Biochemist: Which surface of the target does the binder cover? We have a LysR family transcriptional regulator from Candidatus Altarchaeota and a nanobody, numbered sequentially rather than by an antibody scheme.

Target: MKPRARIWIEDRGKPLFGDGKIALLETIEWFGSMNRAAQEFGMSYLHAQKKIKTLEKRLGVKLVETTVGGKHGGGSKLTGKGRRLIKNYKKFRDEVDAVMQKMWDLLLQRRASPSL

Starting nanobody: QVQLVESGGGLVQPGGSLRLSCAASGFIFSLAKMSWVRQAPGEGFEWVSSISPRGSVEDGDSAKGRFTTSRDDAKNTLYLQMSNLQPEDTGVYYCATILEDRSGRTYFSWGQGTQVTVSS

Backbone model:
Amino acid sequence: MKPRARIWIEDRGKPLFGDGKIALLETIEWFGSMNRAAQEFGMSYLHAQKKIKTLEKRLGVKLVETTVGGKHGGGSKLTGKGRRLIKNYKKFRDEVDAVMQKMWDLLLQRRASPSL
Amino acid sequence: QVQLVESGGGLVQPGGSLRLSCAASGFIFSLAKMSWVRQAPGEGFEWVSSISPRGSVEDGDSAKGRFTTSRDDAKNTLYLQMSNLQPEDTGVYYCATILEDRSGRTYFSWGQGTQVTVSS
């Protein structure tokens, strides 16, 4: 048996981001295109753009930047703050998953002895 | 644990060909959409192609007419056949996938990449 959880970050009582938006941001970086990233998540470019713009507004920072005048007339990549957000969230998620597994093993798993 | 290992890169002359492979483990490969991505020196990442679980391929501009993406689900392997290579195709080529675990966590996984160099 293994514990599972769904986690998201809230601000002022409202959902702000979680695994889904982090994955979208990472896909933008790796594909170099918000449009291509949106297609991977089954959403329109405008819907993905709105989700990212809303997140940026609520955080007060830019996460995605558009490159203009490149080989293909432009593209998308993350800002330094966008890359830092992904890195820190992924570490946060990994540490939470590890603690959750440890507490399951110590307190609730049949073969584990929760010695107190 | 998820592992993606690219191979088959090397040095070729303009007009040459290479076949890249990506060996996958730690997930159900046959259910995953797989992608090729590349990065030229000093540039951002560029999407090259994707292939669905059912074998449907989408090509980026760089791949159309020159590159063929395929998969062998029995061997858990993704392929990129590149032909008529040009110096602008020089870069590190990565295979990548987006996975969802049982908790609904969505994460992007990629390999270490394989170097392709096109020069005379």

Structural biologist: A mostly helical patch. The target's Trp30 and Phe31 lie against the nanobody's framework and CDR3. Target Arg36 and Glu40 pair with charges in CDR2 and CDR1, while CDR3 reaches target Asp19, Asp94 and Asp97. All structures and outcomes here are computed predictions, untested by experiment.

Biochemist: With the start as our reference, take Thr106→Val in CDR3, where threonine rests against target Ala23. Is this mutant a tighter or a looser binder?

Structural biologist: Tighter, by prediction, so it becomes the reference. Valine keeps that contact, and binder Ala96 now meets target Trp30. Replacing a hydroxyl with a methyl probably suits the nonpolar alanine opposite.

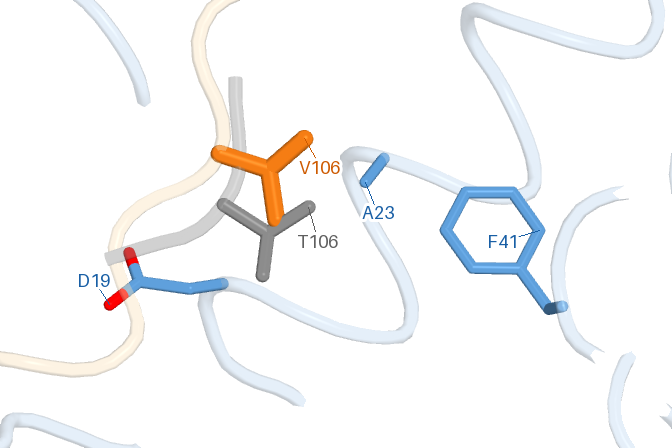
Thr106→Val near target Asp19, Ala23 and Phe41, with the old side chain gray, the new one orange and target residues blue. In every panel, a dashed line is a polar contact in that particular model; the text counts only contacts that most of the models share.

Biochemist: In CDR3, Ala96 touches target Trp30, while Arg105 lies against target Asp19 and Arg93 and forms salt bridges with Asp94 and Asp97. Does Ala96→Leu + Arg105→Leu favor binding or disfavor it?

Structural biologist: Disfavors it in the model, so the reference stands. Leu96 reaches target Trp30 and Phe31, but Leu105 retains only target Asp19. Losing those salt bridges may outweigh the added contacts, though neither swap is isolated.

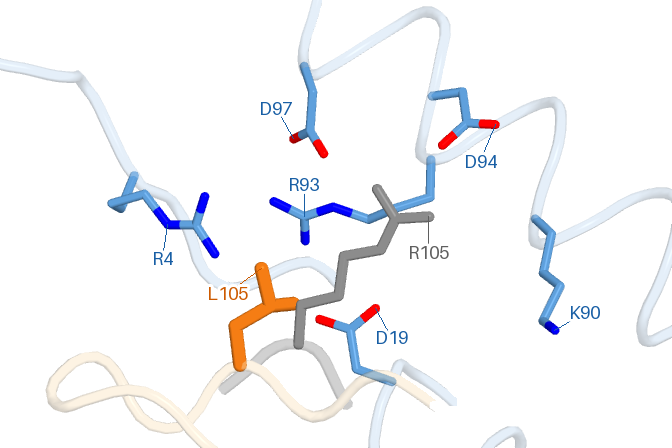
Arg105→Leu with target Asp19, Arg93, Asp94 and Asp97.

Biochemist: Glu58 in CDR2 pairs with target Arg36, and Gly104 in CDR3 grazes target Arg6 and Asp19. Will Glu58→Tyr + Gly104→Asn let the binder engage more strongly?

Structural biologist: No, far less strongly, the prediction says, and no reliable pose emerges. Removing a salt bridge could contribute, as could restricting a flexible glycine position.

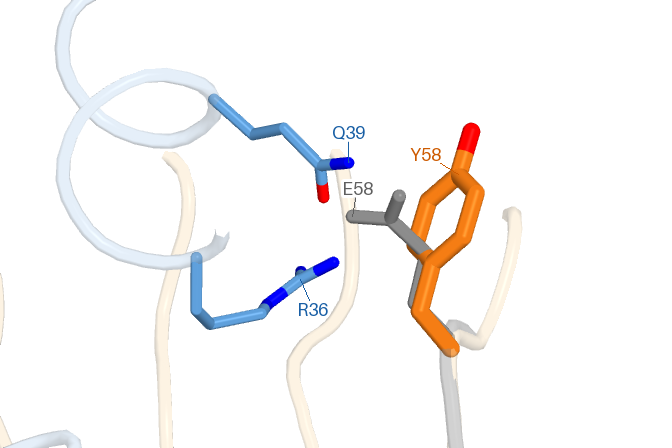
Glu58→Tyr beside target Arg36 and Gln39.

Biochemist: What happens with Lys33→Arg + Arg105→Glu? Lys33 in CDR1 bridges to target Glu40, close to target Arg36, and Arg105 holds the target's aspartates.

Structural biologist: Predicted binding gets much weaker, and the binder cannot be placed with confidence. Glutamate facing aspartates would plausibly be repelled, but the swap at 33 may share the blame.

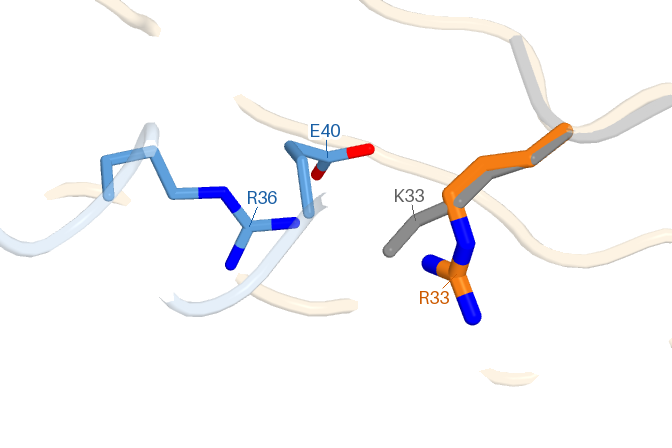
Lys33→Arg, laid onto the earlier pose, with target Arg36 and Glu40.

Biochemist: Is Glu58→Leu + Arg102→His likely to be harmful? Glu58 has its bridge to target Arg36; Arg102 in CDR3 only brushes target Arg6.

Structural biologist: Yes, it is predicted to be very harmful. Leu58 hardly reaches target Arg36, and His102 just skims target Arg4. The lost charge pair seems the likelier cause, since leucine cannot replace it.

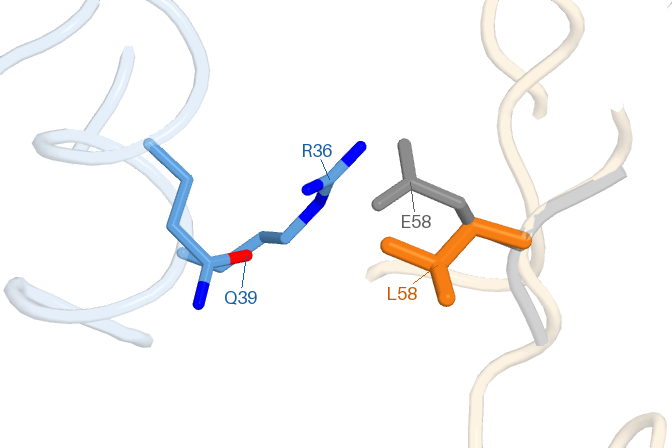
Glu58→Leu beside target Arg36 and Gln39.

Biochemist: Ser35 in CDR1 sits against target Phe31, and Asp101 in CDR3 has no stable partner. Is Ser35→Tyr + Asp101→Glu tighter or looser than the reference?

Structural biologist: Tighter, as modelled, and both swaps join Val106 in the reference. Tyr35 contacts target Phe31 and hydrogen-bonds to target Glu40, while Glu101 forms a salt bridge with target Arg4. Binder Arg105 adds a backbone hydrogen bond to target Asp19, although binder Ala96 leaves target Trp30. Both longer side chains seem to reach new partners, so either could explain the gain.

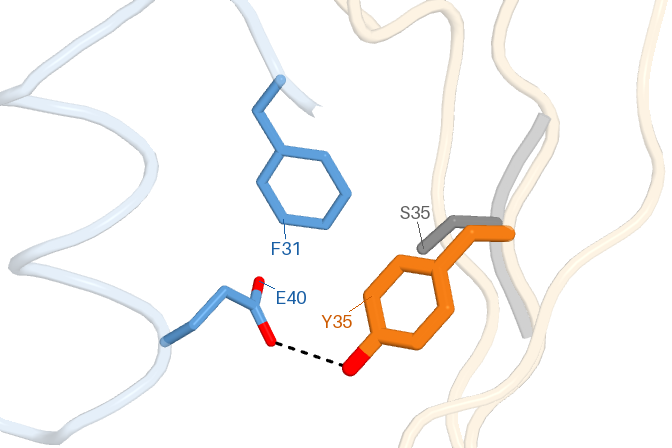
Ser35→Tyr with target Phe31 and Glu40.

Biochemist: In CDR3, Gly104 still grazes target Arg6 and Asp19, and Phe108 covers target Glu26, Thr27 and Trp30. Does Gly104→Tyr + Phe108→Leu favor binding or disfavor it?

Structural biologist: Neither, it seems from the prediction, so we keep the reference. Tyr104 lies against target Arg6, Leu108 adds target Ala23, and they make backbone hydrogen bonds to target Arg6 and Lys90, respectively. The pose shifts, bringing binder Tyr35 and Trp47 onto target Trp30 at the expense of some contact with target Phe31. Gains and losses may cancel.

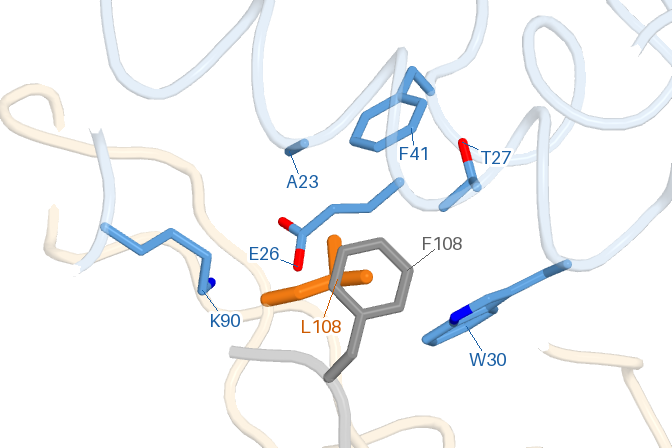
Phe108→Leu with target Ala23, Glu26, Thr27, Trp30 and Lys90.

Biochemist: Binder Arg105 now hydrogen-bonds to target Asp19, leans on target Arg93 and bridges to target Asp94 and Asp97. Will Arg105→Trp make the binder engage more strongly?

Structural biologist: No, much less strongly in the model, with no dependable pose. This single swap points to the arginine itself: a bulky, neutral ring presumably cannot stand in for a flexible positive charge among aspartates.

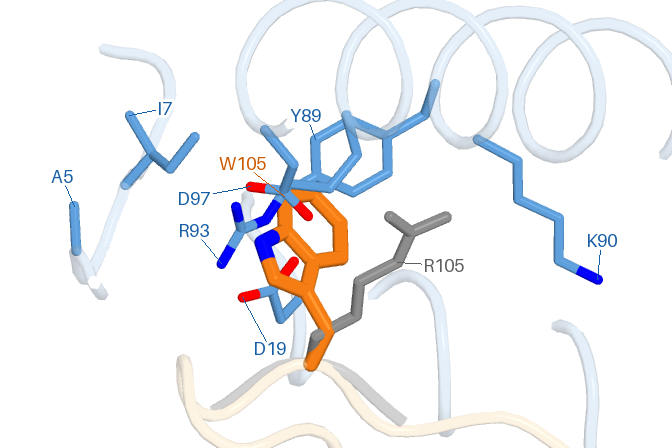
Arg105→Trp, laid onto the earlier pose, with target Asp19, Lys90, Arg93 and Asp97.

Biochemist: What happens if we go with Arg102→Trp + Gly104→Tyr? Arg102 currently makes a backbone hydrogen bond to target Arg6, which Gly104 scarcely touches.

Structural biologist: Computed binding gets far weaker. Trp102 rests on target Arg4 and Tyr104 on target Arg6, the hydrogen bond from 102 disappears, and the pose moves. Tyr104 is tolerated alongside Leu108, so I suspect the tryptophan, or two large rings so close in one loop.

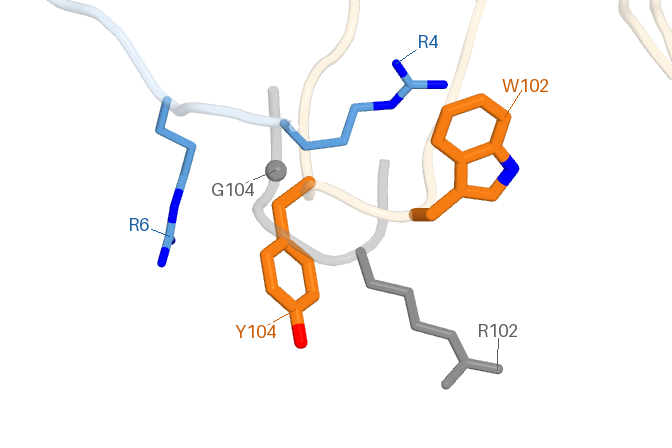
Arg102→Trp + Gly104→Tyr, with the old binder laid onto the new pose, beside target Arg4 and Arg6.

Biochemist: Is Arg105→His likely to do harm, at that same contact with the target's aspartates and Arg93?

Structural biologist: Yes, severe harm is predicted, and the placement becomes uncertain. Histidine is shorter and mostly uncharged at neutral pH, so it probably supplies neither the reach nor the charge.

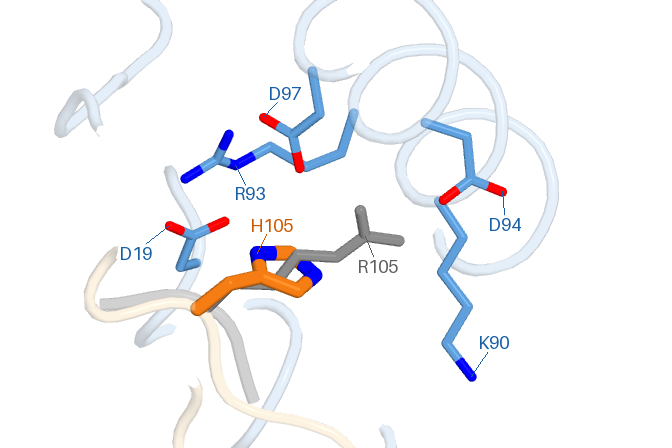
Arg105→His, laid onto the earlier pose, with target Asp19, Arg93, Asp94 and Asp97.

Biochemist: Binder Tyr35 touches target Phe31 and bonds to target Glu40, and Ser50 in CDR2 hydrogen-bonds to target Arg36. Is Tyr35→Arg + Ser50→Asp tighter or looser?

Structural biologist: Far looser, by prediction, without a trustworthy pose. The new charges look complementary on paper, but burying them beside an aromatic patch may cost more in lost hydration than pairing repays.

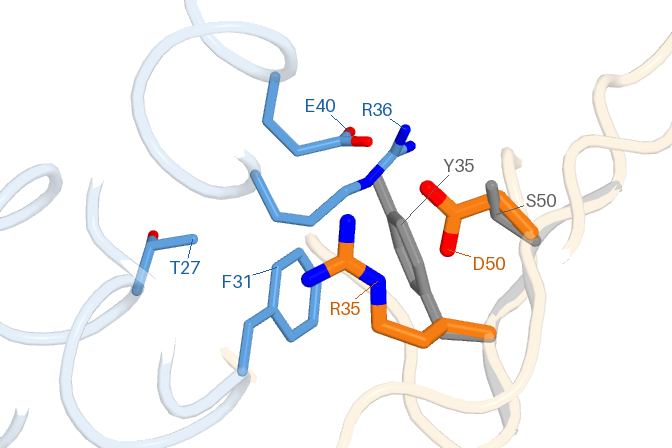
Tyr35→Arg + Ser50→Asp, laid onto the earlier pose, with target Phe31, Arg36 and Glu40.

Biochemist: Tyr35→Glu + Ser50→Arg replaces the same partners of target Glu40 and Arg36, with the charges reversed. Does that favor binding or disfavor it?

Structural biologist: It heavily disfavors modelled binding, again with no settled pose. Each new side chain could face a like charge. Since both arrangements fare badly, losing the tyrosine ring or the serine's hydrogen bond may also matter.

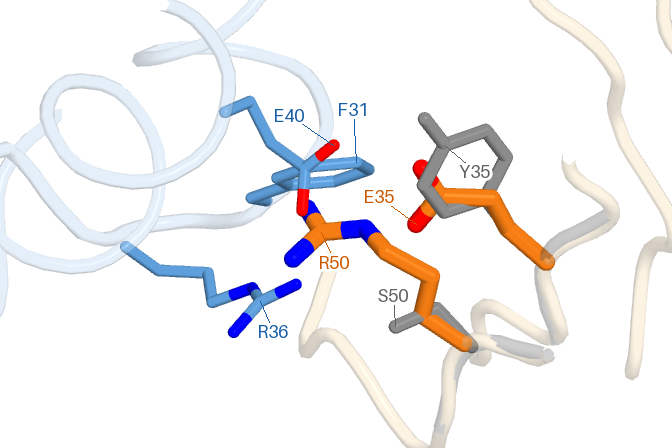
Tyr35→Glu + Ser50→Arg, laid onto the earlier pose, with target Phe31, Arg36 and Glu40.

Biochemist: Will Ser50→Tyr + Arg105→Asn give stronger engagement? That changes the serine bonded to target Arg36 and the arginine among the target's aspartates.

Structural biologist: No, it is expected to be far weaker, and no convincing complex emerges. Short, neutral asparagine fits the pattern of losses at 105, though crowding by Tyr50 could contribute.

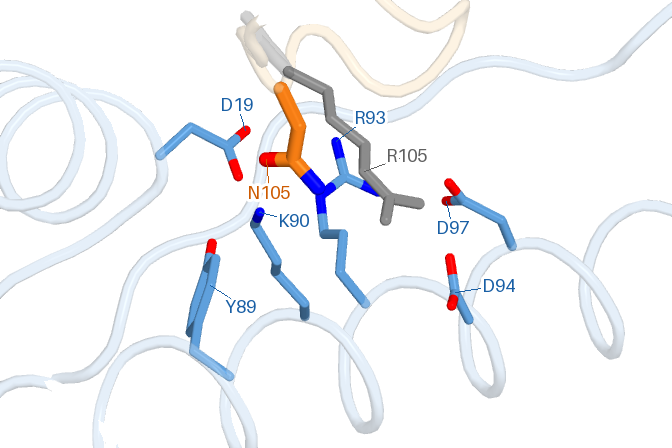
Arg105→Asn, laid onto the earlier pose, with target Asp19, Arg93, Asp94 and Asp97.

Biochemist: Binder Arg102 has its backbone bond to target Arg6, and Phe108 lies across target Glu26, Thr27 and Trp30. What happens with Arg102→Tyr + Phe108→Ile?

Structural biologist: Predicted binding improves, and this mutant becomes the reference. Tyr102 has no lasting contact, while Ile108 fits against target Ala23, Glu26 and Trp30. The pose shifts: binder Tyr35 and Val37 leave target Phe31, and binder Tyr35 and Trp47 meet target Trp30, with Trp47 adding a backbone-to-backbone hydrogen bond. Isoleucine may fit the helix better, but the swaps come together, and similar shifts appear in mutants that don't improve.

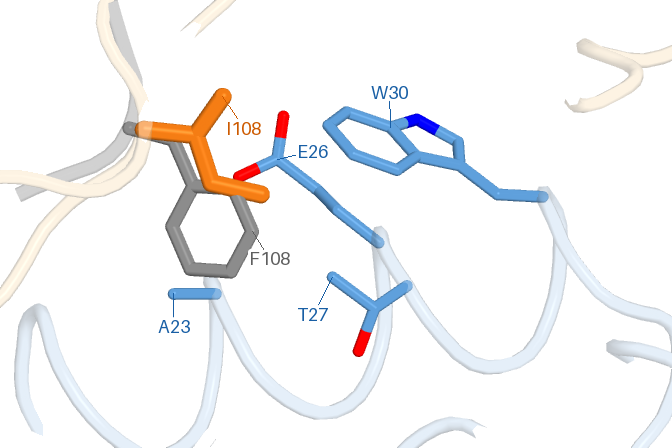
Phe108→Ile, with the old binder laid onto the new pose, beside target Ala23, Glu26, Thr27 and Trp30.

Biochemist: Binder Tyr35 now lies against target Trp30 and Glu40, hydrogen-bonding to the latter. Is Tyr35→Asp likely to be harmful?

Structural biologist: Yes, very harmful in the model. Asp35 touches target Phe31 and sits near the like charge of target Glu40. The pose moves, and binder Trp47 loses its hold on target Trp30. Repulsion probably compounds the loss of the ring.

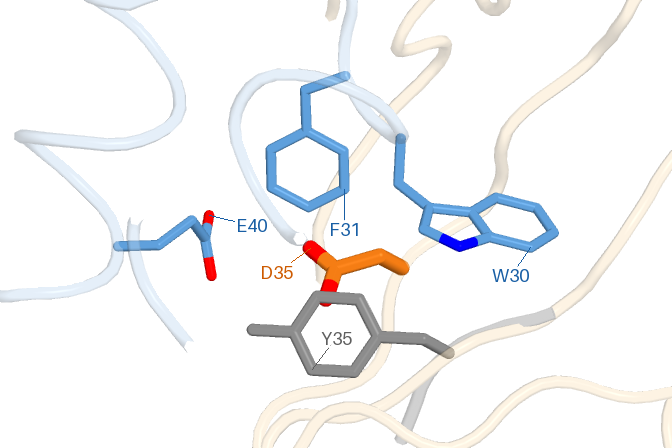
Tyr35→Asp with target Trp30, Phe31 and Glu40.

Biochemist: And Tyr35→Gln, replacing the same ring against target Trp30 and Glu40: tighter or looser?

Structural biologist: Looser, as computed, though less drastically than with aspartate. Gln35 still hydrogen-bonds to target Glu40 but contacts target Phe31 instead of Trp30, and binder Trp47 and Ala96 also lose that tryptophan. The hydrogen bond alone appears insufficient, suggesting that the ring's packing counts too.

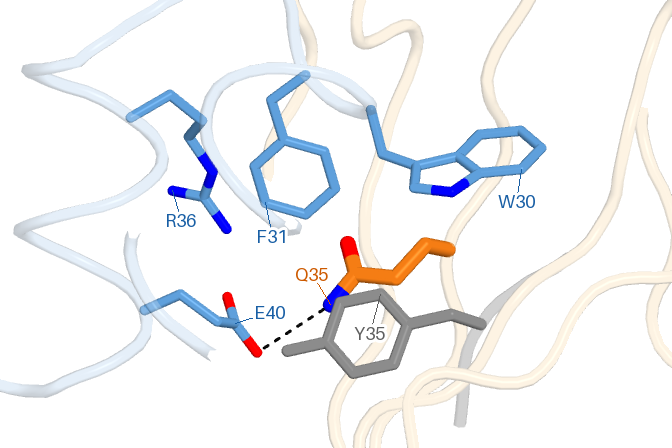
Tyr35→Gln with target Trp30, Phe31, Arg36 and Glu40.

Biochemist: Binder Glu58 pairs with target Arg36 but also sits near the negative charge of target Glu40. Does Glu58→Tyr alone favor binding or disfavor it?

Structural biologist: Disfavors it, according to the prediction. Tyr58 finds no steady partner, although binder Trp47 gains contact with target Arg36. The salt bridge seems worth more than relief from the nearby repulsion.

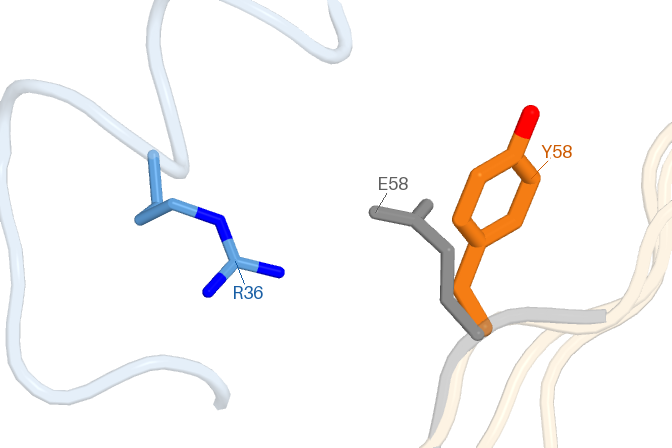
Glu58→Tyr beside target Arg36.

Biochemist: Binder Ile108 contacts target Ala23, Glu26 and Trp30. Will Ile108→Leu let it engage more strongly?

Structural biologist: No, less strongly in the model. Leu108 keeps target Glu26 and Trp30 but trades target Ala23 for Thr27. These side chains are isomers, so the preference probably reflects where they branch.

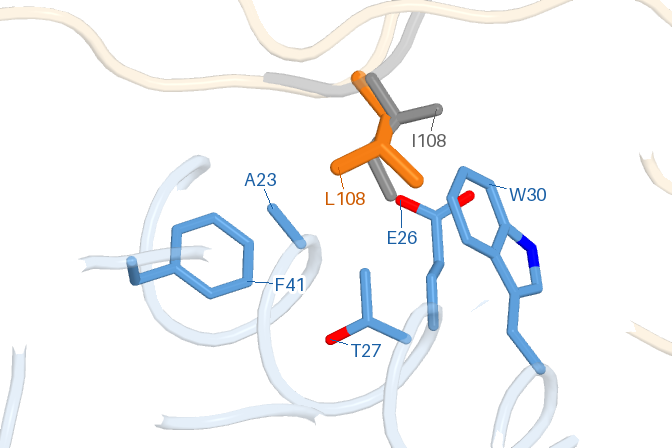
Ile108→Leu with target Ala23, Glu26, Thr27, Trp30 and Phe41.

Biochemist: What happens with Tyr35→Ser + Ile108→Leu? Both old residues touch target Trp30, with the tyrosine also on target Glu40 and the isoleucine on target Ala23 and Glu26.

Structural biologist: Predicted binding gets weaker. Ser35 touches target Phe31 without bonding to target Glu40, Leu108 misses target Ala23, and binder Trp47 and Ala96 leave target Trp30. Poorer packing is a plausible cause, but leucine hurts by itself, so serine's share is unclear.

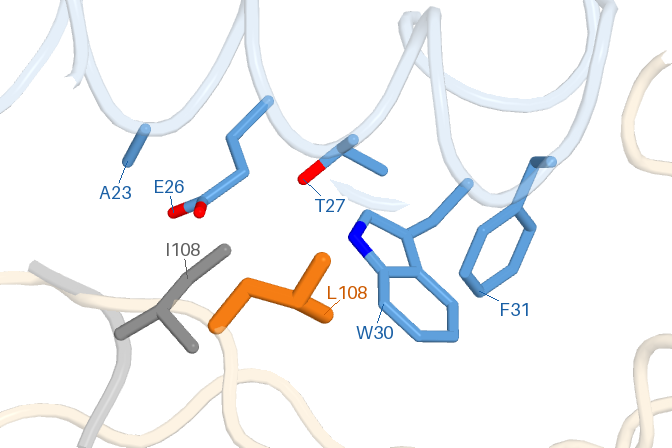
Ile108→Leu with target Ala23, Glu26, Thr27, Trp30 and Phe31.

Biochemist: Which design is best overall?

Structural biologist: The one carrying Ser35→Tyr + Asp101→Glu + Arg102→Tyr + Thr106→Val + Phe108→Ile. It is predicted to bind far better than the start, with a confidently modelled interface.

Final nanobody: QVQLVESGGGLVQPGGSLRLSCAASGFIFSLAKMYWVRQAPGEGFEWVSSISPRGSVEDGDSAKGRFTTSRDDAKNTLYLQMSNLQPEDTGVYYCATILEEYSGRVYISWGQGTQVTVSS

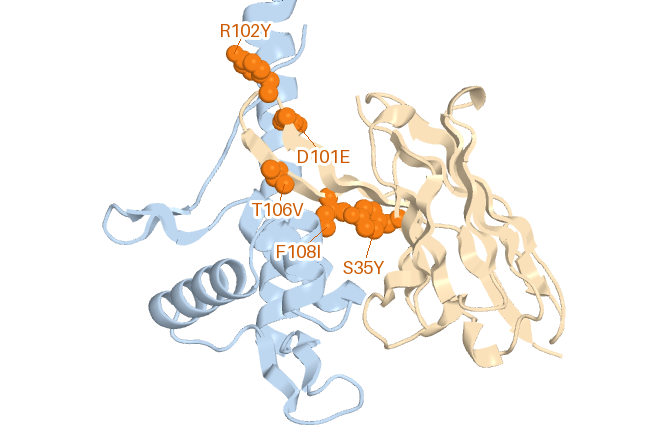
The whole final complex, with the target pale blue, the binder pale orange and side chains that differ from the start as orange spheres.

Biochemist: So what does this target want from a binder?

Structural biologist: The predictions favor close packing around target Trp30, supplied by binder Tyr35, Val37, Trp47, Ala96, Ile108 and Trp110. At binder position 35 they prefer a ring that also hydrogen-bonds to target Glu40; at 108, isoleucine over leucine; and at 106, nonpolar valine, which ends up against target Phe41. The separate contributions of binder Glu101 and Tyr102 remain unresolved.

Around that core they favor keeping the charge pairs: binder Lys33 with target Glu40, binder Glu58 with target Arg36, and above all binder Arg105 with a target aspartate, Asp19 in the final pose. They argue against replacing Arg105, trading the acid at 58 for an uncharged side chain, or giving up the ring at 35, especially for a negative charge.